# A helical minibinder against an Asgard cupin

The surface this binder covers, on a cupin domain-containing protein from the Asgard group, combines strands bearing tyrosines and histidines with loops rich in lysine and arginine. The 78-residue binder meets it mainly through its second and third helices. Every statement about binding here rests on computed structures and interface scores, not on experiments.

Target: MINIKEKCDNSKKKEFYYGAKINKKIKDAYLGMGYLEPNENNRKIGPGRRHEEILFILNGKLKLRGKSEEIILNEGDVYFLSDGNKIKLENLSESRSYFIIAGGHTKHHKH

Starting binder: NDEKEEIIVEIAKEIIEEAVKIVKEFAKYDNGELKKIFKEIYDILGDFIEYLVDHGDISHQSAKDLDDLAEEIDEAAQ

The two are predicted to dock like this:
């Protein structure tokens, strides 16, 4: 049993991902947790190639900056991050804002 | 174990960094056929990173870091 919040809080990267590295029975799915400190304004997140992610705001308030858009995400909001799409997060709260990443791979284009 | 992952990530990083170096050298020629090759190299590296993470050899955090490193090749292919 793993407490992902404990792992996340103790991570130098302020993020922790539960997936196939930790449980070899997992084929596709992974779940991560991360947080931004107050004043953090340039945290890069998003899936690598061949993967997609759903971003969920667990608490706090985050600004999302993409290539041509900015969106404010509040507690409970979700945002879809397509294959390989990375974005930047800024913490708009006076305390830590936590987020969840649910991810999996996309279909392969080759065999 | 974490020691095995560190070794795998270090090797993958060196492979990707060398690929980036080579691509940047050839990008000087501003050649459309070379850009097609850069796209193929970038795609192969994507498959390589996906293999490592999906087999549990590296964490998803490491996979994201490696994919970020490879992005310079995609930029050169544009």
């Amino acid at each position: 049993m793993i407490n992902i919040k404990e792992k996340c809080d103790n991570s130098k990267k302020k993020e922790f991902y539960y997936g196939a590295k930790i449980n070899k029975k997992i084929k596709d799915a992974y779940l991560g947790m991360g947080y931004l400190e107050p004043n953090e304004n340039n945290r890069k997140i998003g899936p690598g190639r061949r993967h997609e992610e759903i971003l969920f705001i667990l608490n706090g308030k985050l600004k999302l900056r993409g290539k041509s858009e900015e969106i404010i995400l509040n507690e409970g909001d979700v945002y879809f991050l397509s294959d390989g799409n990375k974005i930047k997060l800024e913490n708009l709260s006076e305390s830590r804002s936590y987020f969840i990443i649910a991810g999996g791979h996309t279909k392969h284009h080759k065999h | 174990n974490d020691e095995k992952e560190e070794i795998i990530v270090e090797i993958a990083k060196e492979i990707i960094e060398e690929a980036v170096k080579i691509v940047k050298e050839f990008a000087k020629y501003d050649n459309g056929e070379l850009k097609k090759i850069f796209k193929e190299i970038y795609d192969i590296l994507g498959d390589f990173i996906e293999y490592l993470v999906d087999h549990g050899d590296i964490s998803h955090q490491s996979a994201k870091d490696l994919d970020d490193l490879a992005e310079e090749i995609d930029e050169a292919a544009q």

Each mutant is built on and compared with the incumbent, the best design so far. Replacements always refer to the binder.

## Helices 2 and 3

The first mutant, G46R/I58K/D65N, is far inferior to the starting binder by the score. Originally, binder G46 grazes target R49 and R50, binder I58 grazes target K21, and binder D65 forms a salt bridge with target K13. The mutant cannot be placed reliably. Adding positive charge beside basic residues while removing an acid is a plausible cause.

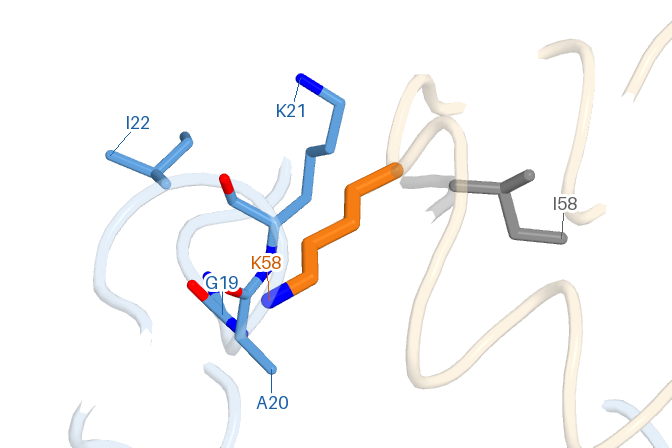
I58K overlaid on the starting pose near target A20 and K21, with the old side chain gray, the new one orange and target residues blue. Each close-up shows one of several predicted models, with close polar atoms joined by dashes; the description keeps to bonds found in a majority of the models.

With E50D/Q61Y/K64R, the modelled interface improves, and this mutant becomes the incumbent. Binder Y61 lies against target K13, E15 and Y17, where glutamine reached only Y17. Binder R64 trades the lysine's salt bridge to target E53 for one to E15, and hydrogen-bonds to Y17. The shorter binder D50 loses its salt bridge to target R50 and hydrogen-bonds to H51 and H105 instead of H108. Broader coverage of the strands probably helps, though no single replacement can take the credit.

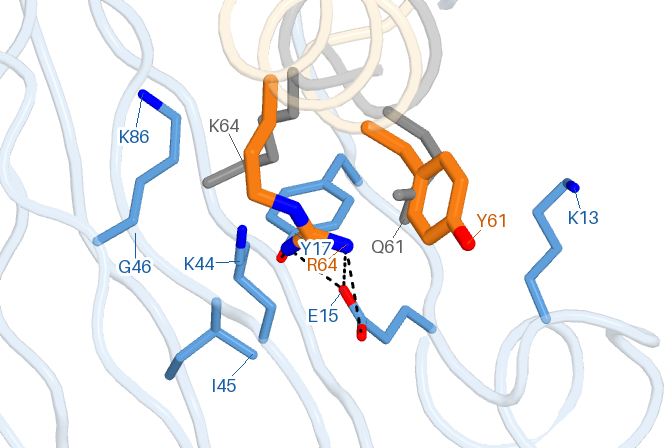
K64R and Q61Y beside target K13, E15, Y17, I45 and K86.

A63F alone makes the modelled interface deteriorate sharply. Binder A63 has no persistent target contact, and the mutant finds no dependable binding position. The bulky ring may be hard to accommodate in this particular sequence, but the contacts do not show why.

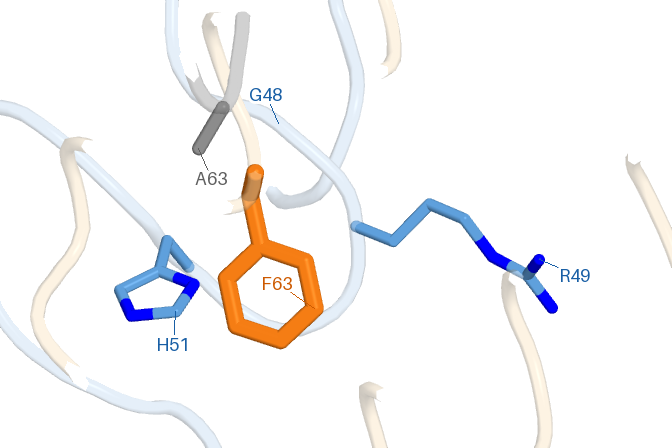
A63F near target G48, R49 and H51.

## The connecting loop and the target's basic loops

G56W is far inferior by the score. Binder G56, in the loop between helices 2 and 3, makes a backbone hydrogen bond to target K24; with tryptophan, no credible complex emerges. Glycine allows backbone angles that other residues resist, and this turn may need them.

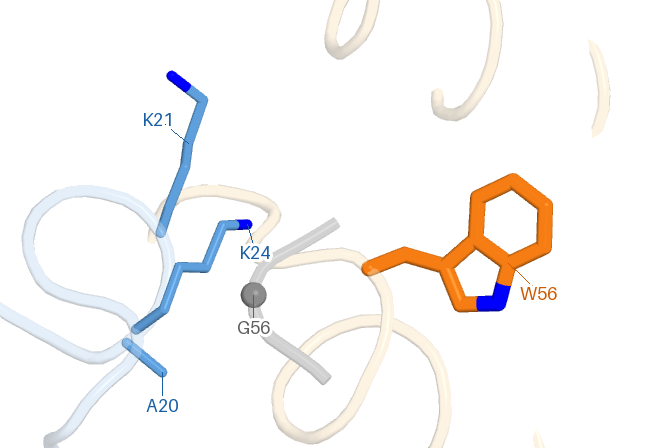
G56W overlaid on the earlier pose near target A20, K21 and K24.

The modelled interface deteriorates with L45F/D50A/D67H. Binder H67 hydrogen-bonds to target K86 but lacks the aspartate's salt bridges to R49 and K86. Binder A50 cannot hydrogen-bond to target H51 or H105, and binder F45 makes no lasting contact. Losing these polar pairings likely explains the decline.

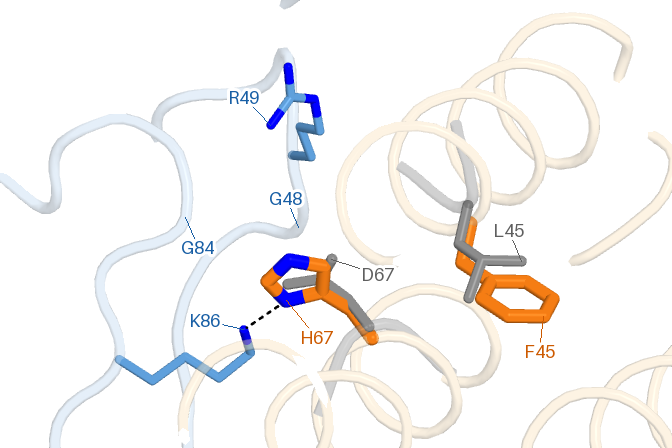
D67H and L45F with target G48, R49 and K86.

By the score, D2P/D47Q/I58L is greatly inferior. It removes the salt bridges from binder D2 to target K21 and from binder D47 to target R50, and its placement becomes uncertain. Lost charge seems a likelier cause than the conservative I58L, although neither is tested alone.

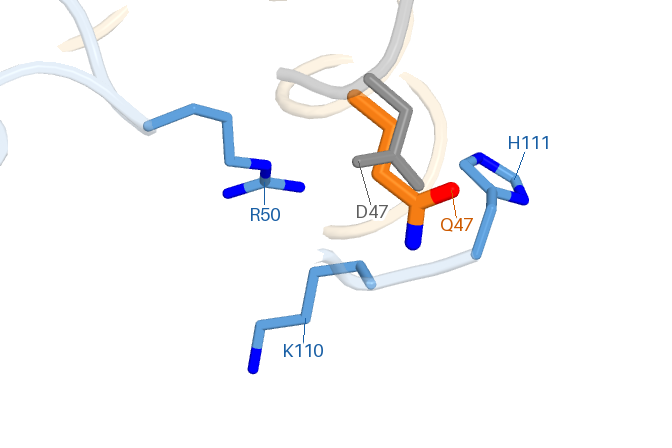
D47Q overlaid on the earlier pose near target R50, K110 and H111.

N1M leaves the score essentially unchanged and is not kept. Binder N1 only brushes target K21, and methionine makes no stable contact, suggesting that this terminal residue contributes little.

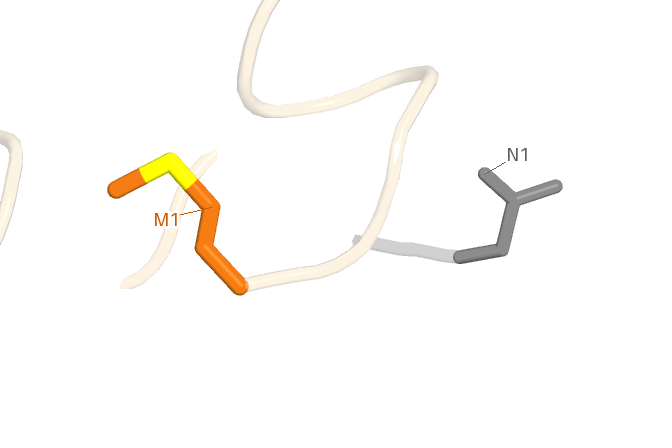
N1M, with the old binder overlaid on the new pose and no target residue close enough to draw.

Under L45W/G56I/I58Q, the modelled interface deteriorates severely. Binder L45 and I58 only skim the target in the incumbent, whereas binder G56 bonds to target K24. The mutant has no reliable pose, perhaps because branched isoleucine strains the turn or tryptophan crowds the helices.

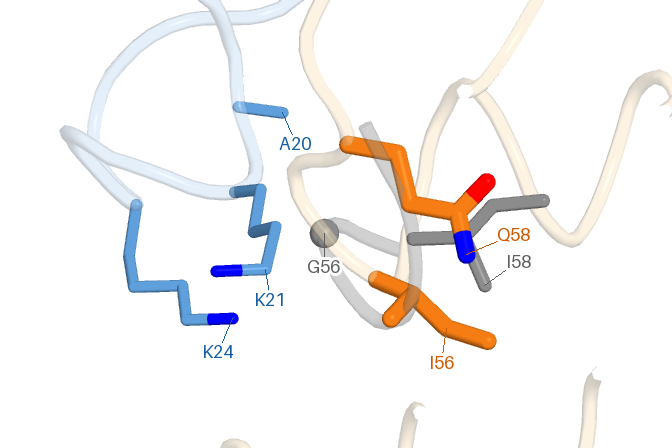
G56I and I58Q overlaid on the earlier pose near target A20, K21 and K24.

D50P/G56A/D68T/A70P also proves far inferior by the score, with no convincing complex. It removes the acids through which binder position 50 engages target H51 and H105, and position 68 pairs with target K44. It also alters the loop glycine and puts proline, which interrupts helical hydrogen bonding, into helices 2 and 3. Any of these could contribute.

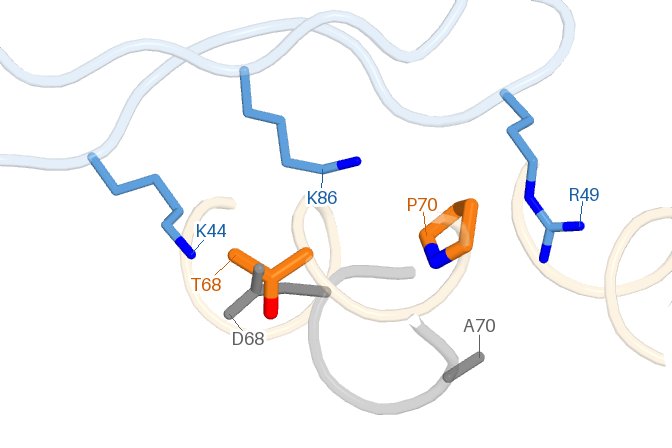
D68T and A70P overlaid on the earlier pose near target K44, R49 and K86.

## The end of helix 2 and the face of helix 3

D54K is superior by the score and joins the incumbent. Binder D54 rests against and hydrogen-bonds to target H105, whereas lysine only approaches target A20, K27 and D28. Meanwhile, binder D50 gains packing against target H105. That adjustment, or attraction to acidic target D28, may explain a gain that the lysine's sparse contacts leave unclear.

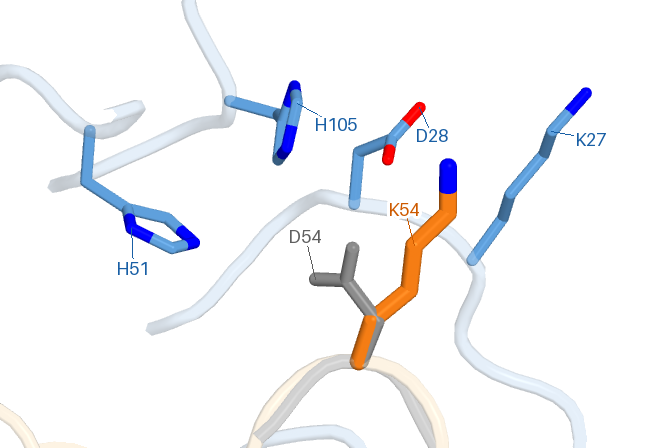
D54K among target K27, D28, H51 and H105.

With N1E/Y42Q/D47W/R64S, the modelled interface deteriorates greatly, and no pose can be trusted. The mutant gives up the binder Y42 ring beside target R49, and the acid of binder D47. Serine is also probably too short to reproduce binder R64's bonds to target E15 and Y17.

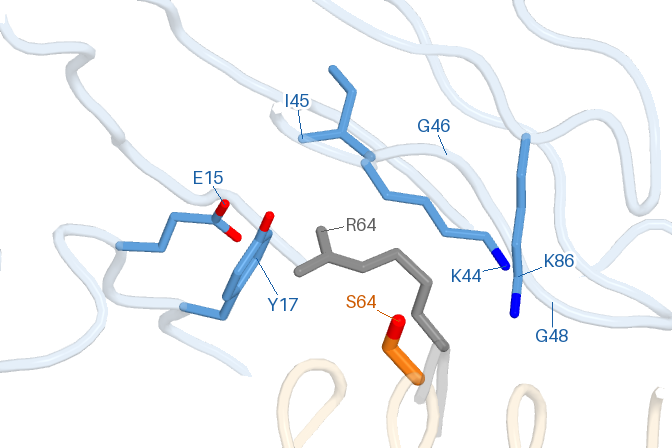
R64S with target E15, Y17, I45 and K86.

E17K/K39G/A63F comes out far inferior by the score. Binder F63 now touches target G48, but binder D67 loses its packing and salt bridge with target R49. Binder positions 17 and 39 have little target contact before or after, so any harm from them may be indirect, such as glycine loosening helix 2.

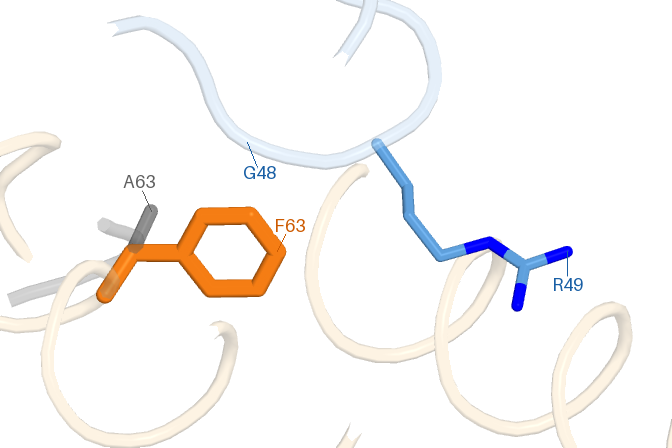
A63F beside target G48 and R49.

A12V/S59D/A63F/D65V improves the modelled interface, and all four replacements carry forward. Binder F63 settles against target G48 and H51. Binder D43 and D47 gain salt bridges to target R49, and binder R64 bonds to the backbone of target K44, although binder Y42 loses its backbone bond to target R49. Neither valine contacts the target persistently, and binder D59 only grazes target K21. Given the earlier A63F mutants, the ring's value appears to depend on the surrounding sequence.

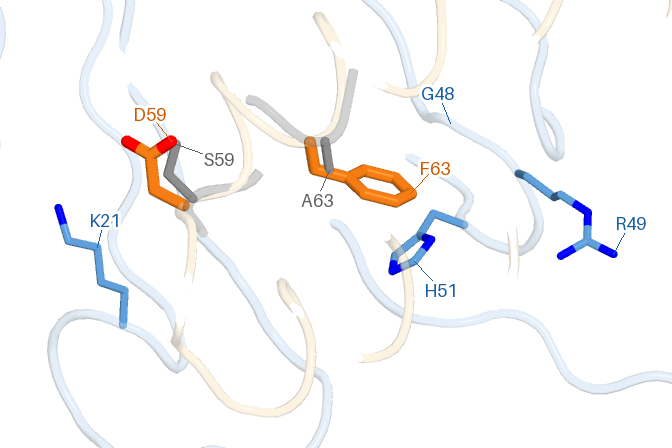
A63F and S59D with target K21, G48, R49 and H51.

## Around target R49 and K24

Y42F/D47N/F63Y/E71I is inferior by the score. Binder Y63 adds a hydrogen bond to the backbone of target R49, and binder D67 regains its salt bridge there. However, binder positions 43 and 47 lose their salt bridges to that arginine, and position 71 loses its pairing with target K86. These losses apparently outweigh the gains.

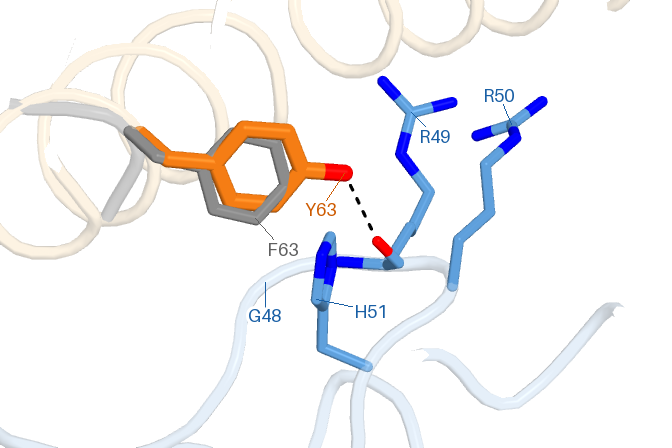
F63Y near target G48, R49, R50 and H51.

For D47H/H55Y/G56D, the modelled interface deteriorates steeply. Binder D56 gains a salt bridge to target K24 and contacts with A20 and K21, yet the backbone bonds from binder positions 55 and 56 to target K24 disappear. Binder H47 exchanges a salt bridge with target R49 for a hydrogen bond to R50. New contacts, it seems, need not compensate for those they displace.

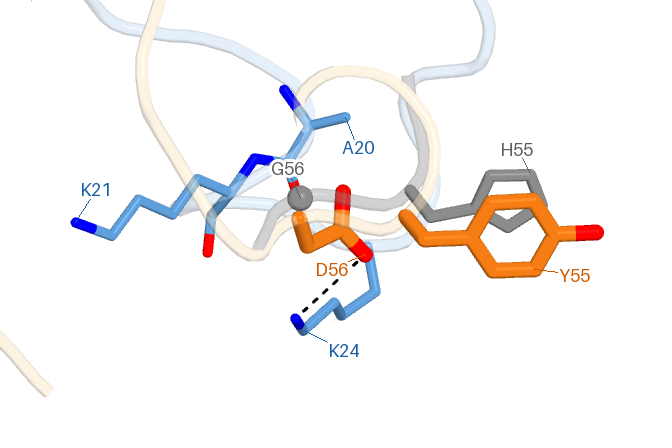
G56D and H55Y beside target A20, K21 and K24.

The score rates D43V/D57E/D59E/H60T far inferior, and its position on the target is unresolved. Valine cannot reproduce binder D43's salt bridge to target R49, and threonine lacks the ring that binder H60 lays against target Y17 and Y30. These are likelier causes than lengthening the loop acids, which scarcely reach the target.

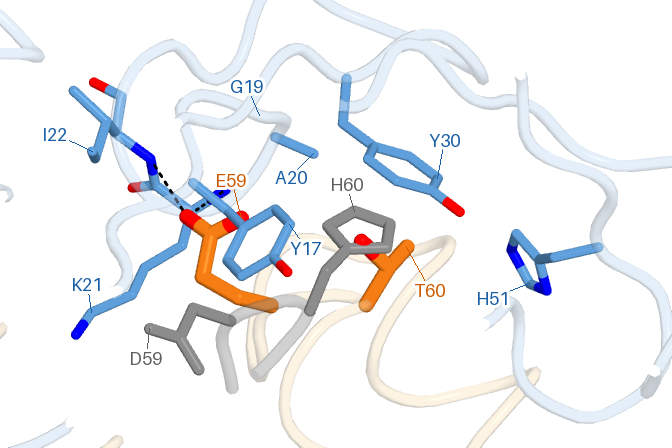
H60T and D59E with target Y17, K21, Y30 and H51.

## The whole interface

The best design carries A12V/E50D/D54K/S59D/Q61Y/A63F/K64R/D65V. It is far superior to the starting binder by the score, and its interface is predicted with confidence.

Final binder: NDEKEEIIVEIVKEIIEEAVKIVKEFAKYDNGELKKIFKEIYDILGDFIDYLVKHGDIDHYSFRVLDDLAEEIDEAAQ

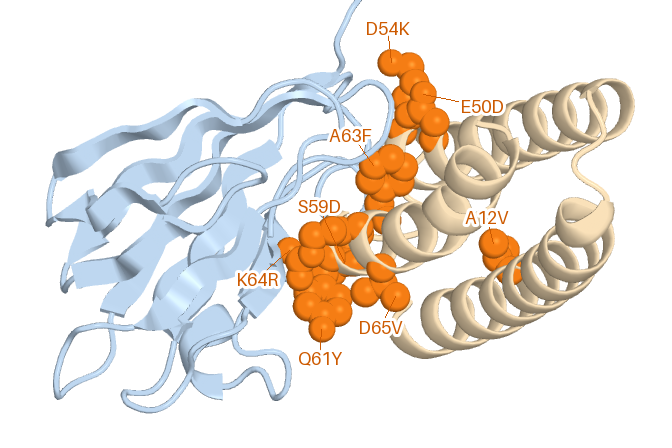
The final complex, with the target pale blue, the binder pale orange and side chains that differ from the start as orange spheres.

The predictions favor acids facing the target's basic residues: binder D43 and D47 at target R49, binder D67 and E71 at target K86, binder D68 at target K44, and binder D2 and E5 at target K21. They favor positive charge where the target is acidic, with binder R64 at target E15 and binder K54, in the final model, at target D28. Binder D50 supplies a short hydrogen-bonding partner for target H105.

Rings provide much of the predicted packing: binder H60 and Y61 around target Y17, binder Y42 on target R49 and, in a suitable background only, binder F63 against target G48 and H51. The models favor keeping glycine at binder position 56. They also argue, from combined replacements, against stripping paired acids, shortening binder H60 or R64, or putting proline within the contacting helices.